User: How does this nanobody sit on its target, the bacterial UPF0235 protein DRG63_11720?
Target: MGEGKHREAKIRVKVIPGASKNQIVGLEDGLVRIKIAAPPVKGKANKTLRDYLAKRLRVKKGDIEITSGEHSRVKTVSITGMDEEEVIQVMLRAISAQNKSIS
Starting nanobody: QVQLVESGGGLVQTGGSLRLSCAASGRTFGLKLYGWFRQAPGKEREFVSSIRSSDGSTFYANSVKGRFTISRDNAKNTVYLQMNSLKAEDTAVYYCAATFSDNDDVRNRGFYYYWGQGTQVTVSS

Expert: The structures are computed, so every effect on binding is a prediction rather than a measurement. Numbering runs sequentially along each chain, not by an antibody scheme.

The binder's CDR3 spans a target helix and a nearby loop. On the helix, binder Phe100 meets Glu85, Ile88 and Gln89, Ser101 meets Leu92, Phe111 covers Leu92, Ile95 and Ser96, and Tyr114 hydrogen-bonds to Glu84. Along the loop, binder Gly110 and Tyr113 form backbone hydrogen bonds with Leu27 and Gly30, respectively, while Arg109 pairs with Glu28. From the framework, Arg45 and Trp115 both engage target Glu28 and Asp29.

User: What does mutating binder Thr99 to Tyr do?

Expert: It is predicted to diminish binding sharply. Thr99, in CDR3, only grazes target Leu92, and with Tyr the complex has no reliable placement. The much larger ring may crowd the base of CDR3. The starting design remains the parent, the best so far and the basis for further mutations.

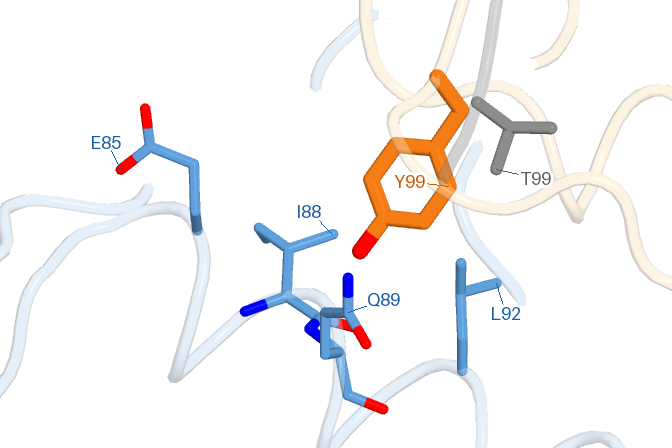
Thr99 to Tyr near target Glu85, Ile88, Gln89 and Leu92, with the old side chain gray, the new one orange and target residues blue. Here and below, any dashes link polar atoms that lie close in one sampled model; only those that persist from model to model count as bonds in the text.

User: And Tyr113 to Ile, also in CDR3?

Expert: The predicted effect is strongly negative. Tyr113 lies against target Leu27, Gly30, Leu31 and Ile88, with hydrogen bonds to the Gly30 backbone. The Ile variant has no convincing binding mode and is dropped. Ile is hydrophobic too, but probably lacks the reach and flat shape to bridge loop and helix.

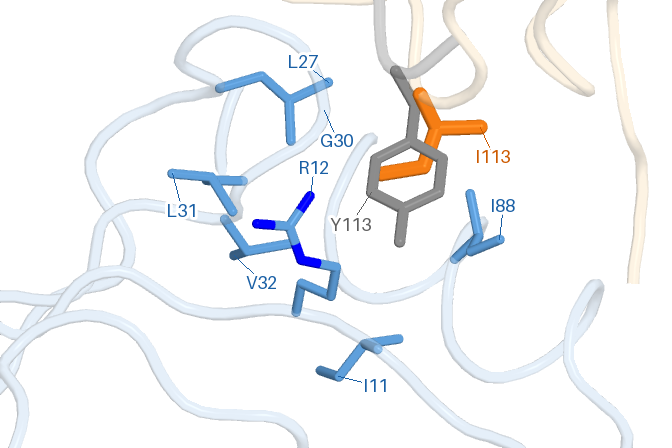
Tyr113 to Ile, with target residues including Leu27, Gly30, Leu31 and Ile88.

User: What about Phe100 to Val?

Expert: This mutation is predicted to boost binding, and it joins the parent. Val keeps the ring's contacts with target Glu85, Ile88 and Gln89, while binder Tyr114 gains contact with Ile88. A compact hydrophobic group may let CDR3 settle more snugly against the helix.

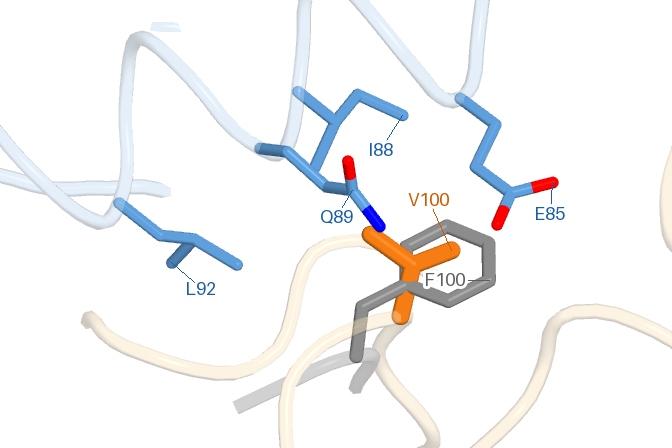
Phe100 to Val beside target Glu85, Ile88, Gln89 and Leu92.

User: How does Arg109 to Tyr fare?

Expert: The predicted effect is negative, so Arg stays. It rests against target Glu28 and forms a salt bridge with it, whereas Tyr finds no lasting contact. Binder Arg45 and Trp115 also lose Glu28, and Tyr113 loses Leu31, suggesting that the disturbance spreads along the target loop.

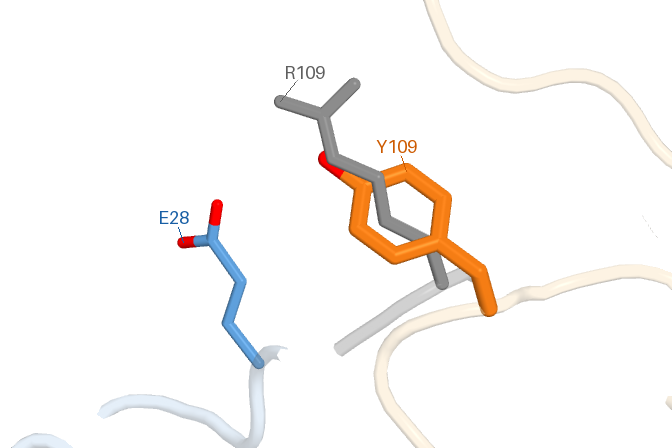
Arg109 to Tyr near target Glu28.

User: What happens with Tyr113 to His?

Expert: Predicted binding diminishes greatly, and the parent is unchanged. In place of Tyr's contacts with target Leu27, Gly30, Leu31 and Ile88, there is no dependable arrangement. His is aromatic, but perhaps too small and polar for this largely hydrophobic spot.

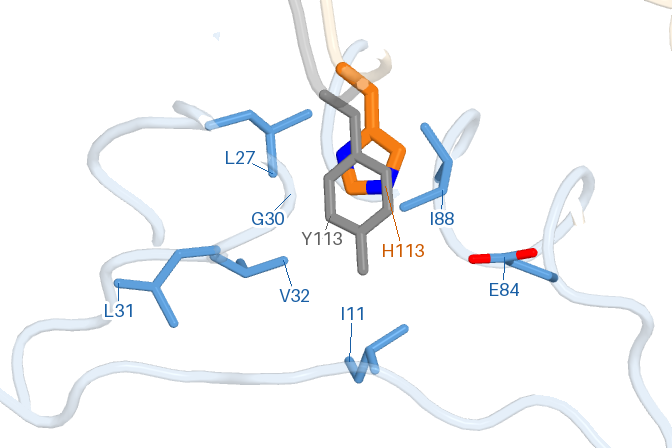
Tyr113 to His, with target residues including Leu27, Gly30, Val32 and Ile88.

User: And Phe111 to Leu?

Expert: Here the predicted effect is positive, and Leu111 is carried forward. In the current parent, Phe111 steadily contacts only target Leu92, while Leu reaches both Leu92 and Ile95. Its branched side chain may fit these aliphatic helix residues better. The gain comes even though binder Tyr113 loses its Leu31 contact and its side-chain hydrogen bond to Gly30.

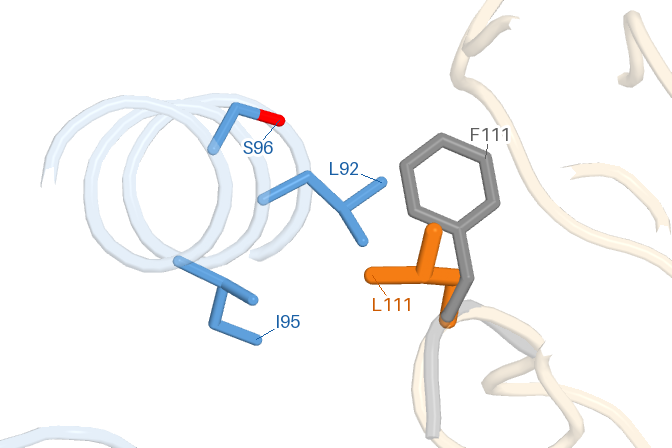
Phe111 to Leu beside target Leu92, Ile95 and Ser96.

User: What does Phe29 to Ser do, over in CDR1?

Expert: It is predicted to diminish binding and is not kept. Neither residue makes sustained contact with the target, although binder Tyr114 loses its packing against target Glu84. Direct contacts don't explain the result. Phe29 may support the binder's loops from within.

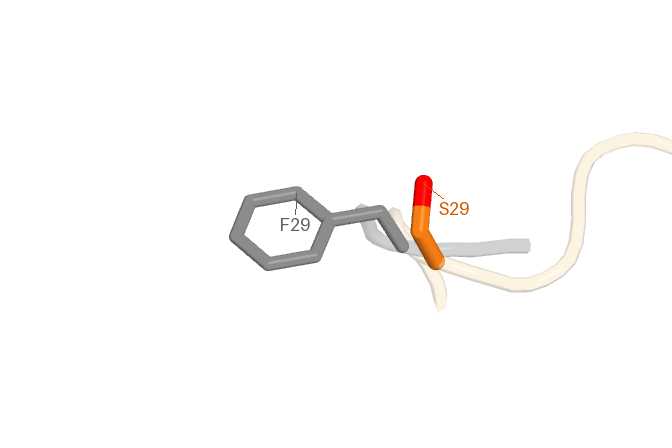
Phe29 to Ser, with no target residue close enough to be drawn.

User: What about Gly110 to Gln, back in CDR3?

Expert: The predicted effect is neutral, so the parent keeps Gly. Gln preserves the backbone hydrogen bond with target Leu27, touches Gly26, and adds hydrogen bonds to the Leu27 backbone and Glu28. Extra polar contacts need not help, since they can cost flexibility and replace bonds to water.

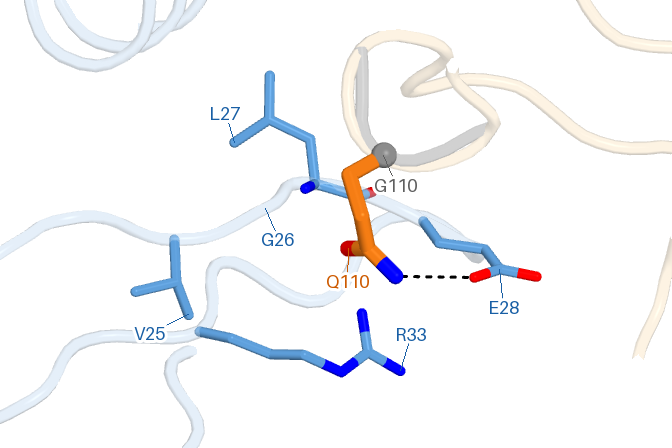
Gly110 to Gln, with target residues including Gly26, Leu27 and Glu28.

User: How does Tyr114 to Leu turn out?

Expert: Its predicted effect is severely negative, and Tyr is retained. This CDR3 residue hydrogen-bonds to target Glu84 and leans against both Glu84 and Ile88. With Leu, the binder cannot be placed with confidence. Tyr offers a ring for packing and a hydroxyl for the carboxylate, and losing both probably matters.

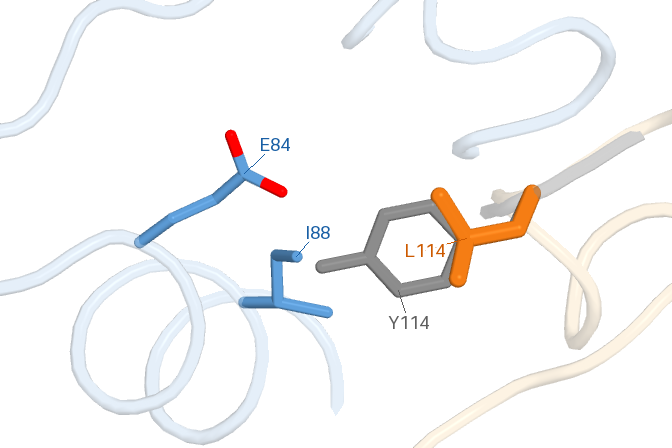
Tyr114 to Leu near target Glu84 and Ile88, with the variant laid onto the parent's pose.

User: What if Asn103 to Ile and Gly110 to Asn come together?

Expert: The pair is predicted to boost binding and becomes part of the parent. In CDR3, Ile103 trades Asn's hydrogen bond to target Ser96 for a light touch on Leu92. Asn110 keeps the backbone bond with Leu27 and adds contact with Gly26. Elsewhere, binder Arg27 in CDR1 gains a salt bridge to target Asp83, while binder Ser101 loses its packing with Leu92. The binder may sit a little differently, but this round cannot credit either mutation alone.

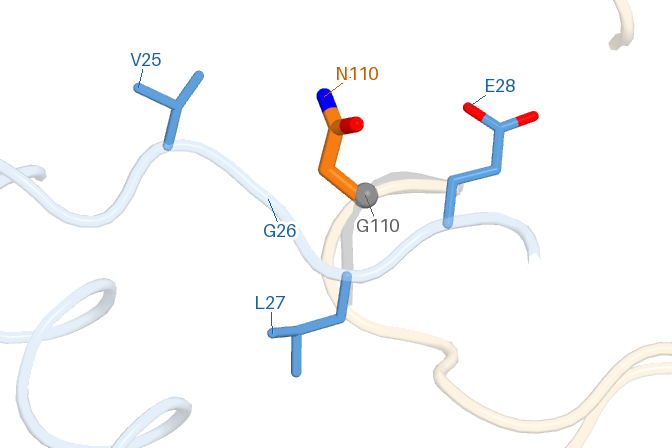
Gly110 to Asn beside target Val25, Gly26, Leu27 and Glu28.

User: And Arg109 to Ser?

Expert: Predicted binding is essentially unchanged, and Arg remains in the parent. Ser stays against target Glu28, replacing the salt bridge with a hydrogen bond. Given that Tyr lost this contact, keeping a polar link to Glu28 seems to matter more than carrying a charge.

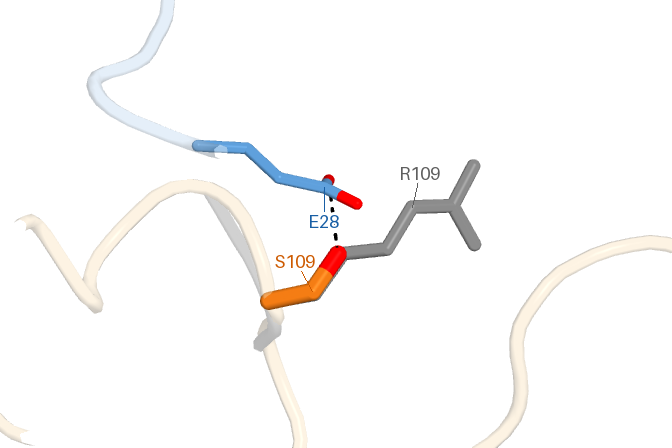
Arg109 to Ser near target Glu28.

User: What does Tyr113 to Gln do?

Expert: A large negative effect is predicted, so it is discarded. The parent's Tyr contacts target Leu27, Gly30 and Ile88 and bonds to Gly30 through its backbone. Gln yields no trustworthy complex. Like Ile and His, it lacks Tyr's broad ring, which probably helps hold that backbone in place.

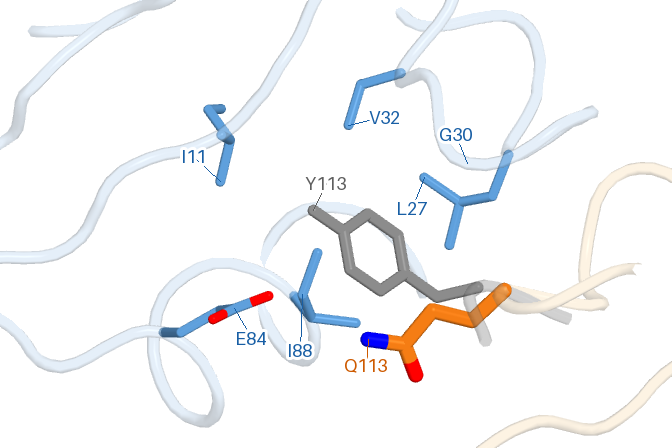
Tyr113 to Gln, with target residues including Leu27, Gly30, Val32 and Ile88.

User: How about its neighbor, Tyr112 to Asp?

Expert: That is predicted to diminish binding drastically, and the parent stands. Tyr112 only brushes target Leu27, Glu28 and Asp29, yet the Asp variant has no well-defined position on the target. A negative charge may be repelled by the acidic loop, or the ring may be needed to shape CDR3.

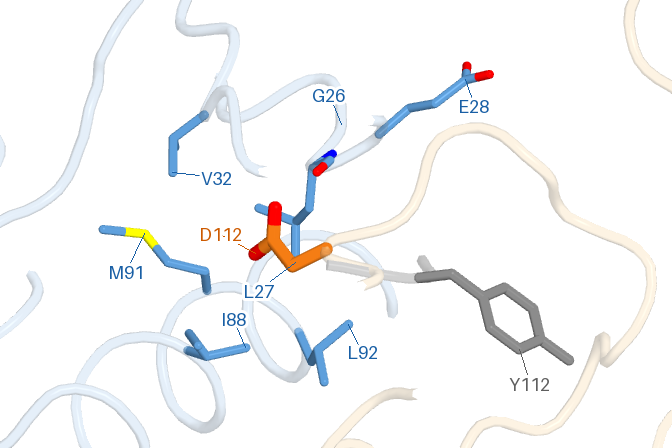
Tyr112 to Asp near target residues including Leu27, Glu28 and Leu92, with the variant laid onto the parent's pose.

User: What about Ser101 to Phe with Leu111 to Phe?

Expert: Together their predicted effect is strongly negative, and neither is kept. Ser101 skims target Gln89 and Leu92, whereas Phe101 presses against Leu92 and Arg93. Phe111 adds Ser96 to Leu's contacts with Leu92 and Ile95. However, binder Arg27 loses its salt bridge to target Asp83, and Tyr114 loses its packing with Glu84. Two large rings might shift the binder along the helix, though their shares of the loss cannot be separated.

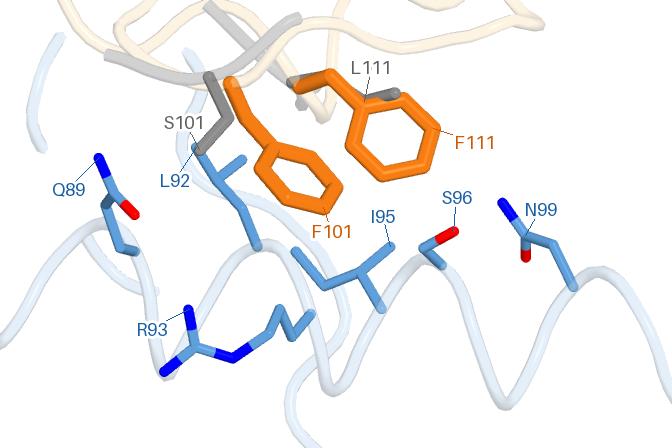
Ser101 to Phe and Leu111 to Phe, with target residues including Leu92, Arg93, Ile95 and Ser96.

User: And Arg109 to Thr with Leu111 to Tyr?

Expert: The predicted effect is about neutral, leaving the parent as it is. Thr109, like Ser, stays against target Glu28 and swaps the salt bridge for a hydrogen bond. Tyr111 keeps Leu92 and Ile95 and hydrogen-bonds to Asn99, while binder Gln1 gains contact with target Glu84. A ring at 111 thus appears tolerable in this combination, although opposing effects could be cancelling.

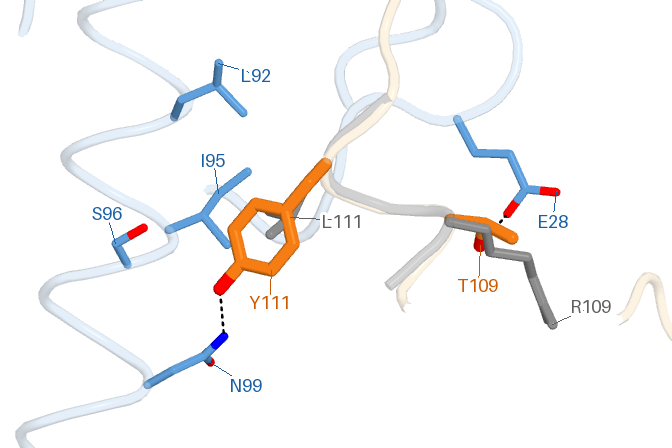
Arg109 to Thr and Leu111 to Tyr, with target residues including Glu28, Leu92, Ile95 and Asn99.

User: What happens with Leu111 to Asn?

Expert: Binding is predicted to diminish steeply, so Leu stays. Leu sits firmly against target Leu92 and Ile95, but Asn makes only glancing contact with them and with Leu27. Binder Arg45 also loses its salt bridge to target Glu28. Asn is close to Leu in size, so its polarity is the likely problem on this hydrophobic patch.

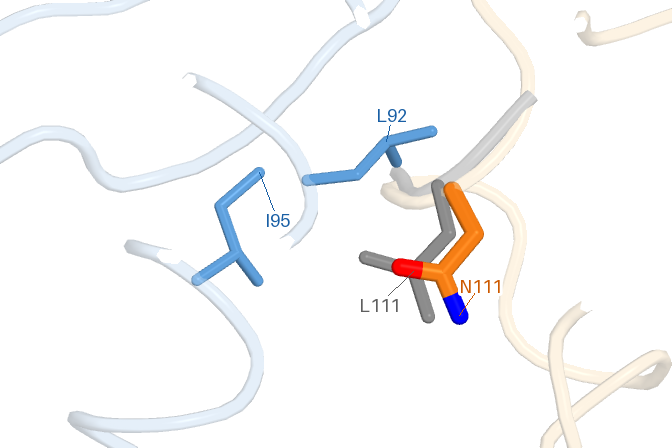
Leu111 to Asn beside target Leu92 and Ile95.

User: Which design comes out best overall?

Expert: The one carrying Phe100 to Val, Asn103 to Ile, Gly110 to Asn and Phe111 to Leu. Its predicted binding is far better than the starting design's, and its interface is modeled with confidence.
Final nanobody: QVQLVESGGGLVQTGGSLRLSCAASGRTFGLKLYGWFRQAPGKEREFVSSIRSSDGSTFYANSVKGRFTISRDNAKNTVYLQMNSLKAEDTAVYYCAATVSDIDDVRNRNLYYYWGQGTQVTVSS

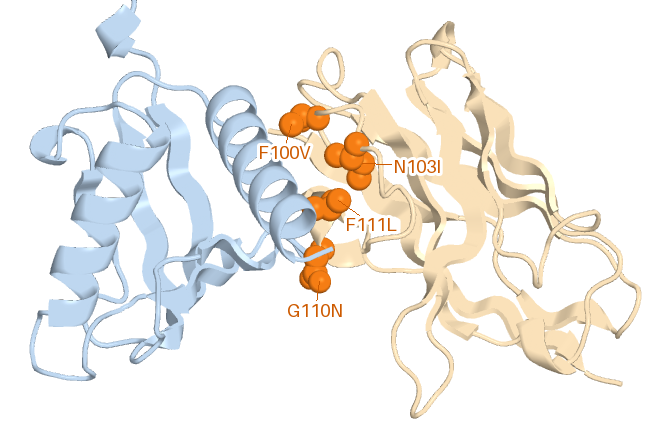
The whole final complex, with the target pale blue, the binder pale orange and the side chains that differ from the start as orange spheres.

User: So what does this target want from a binder?

Expert: Along the target helix, the predictions favor modest hydrophobic side chains: binder Val100 against Ile88 and its neighbors, and Leu111 against Leu92 and Ile95. They favor Tyr113 bridging target Leu27, Gly30 and Ile88, and Tyr114 combining packing with a hydrogen bond to Glu84.

At the target loop, they favor backbone hydrogen bonds from binder positions 110 and 113, plus a polar partner for Glu28 at 109, where Arg and Ser do equally well. Binder Arg45 and Trp115 engage Glu28 and Asp29, and Arg27 pairs with Asp83. Ile103 and Asn110 are supported only as a pair.

The predictions argue against replacing Tyr113 or Tyr114, putting Tyr at 99 or 109, Asp at 112 or Asn at 111, and combining Phe at 101 and 111. They also favor keeping binder Phe29, even though it has no steady hold on the target.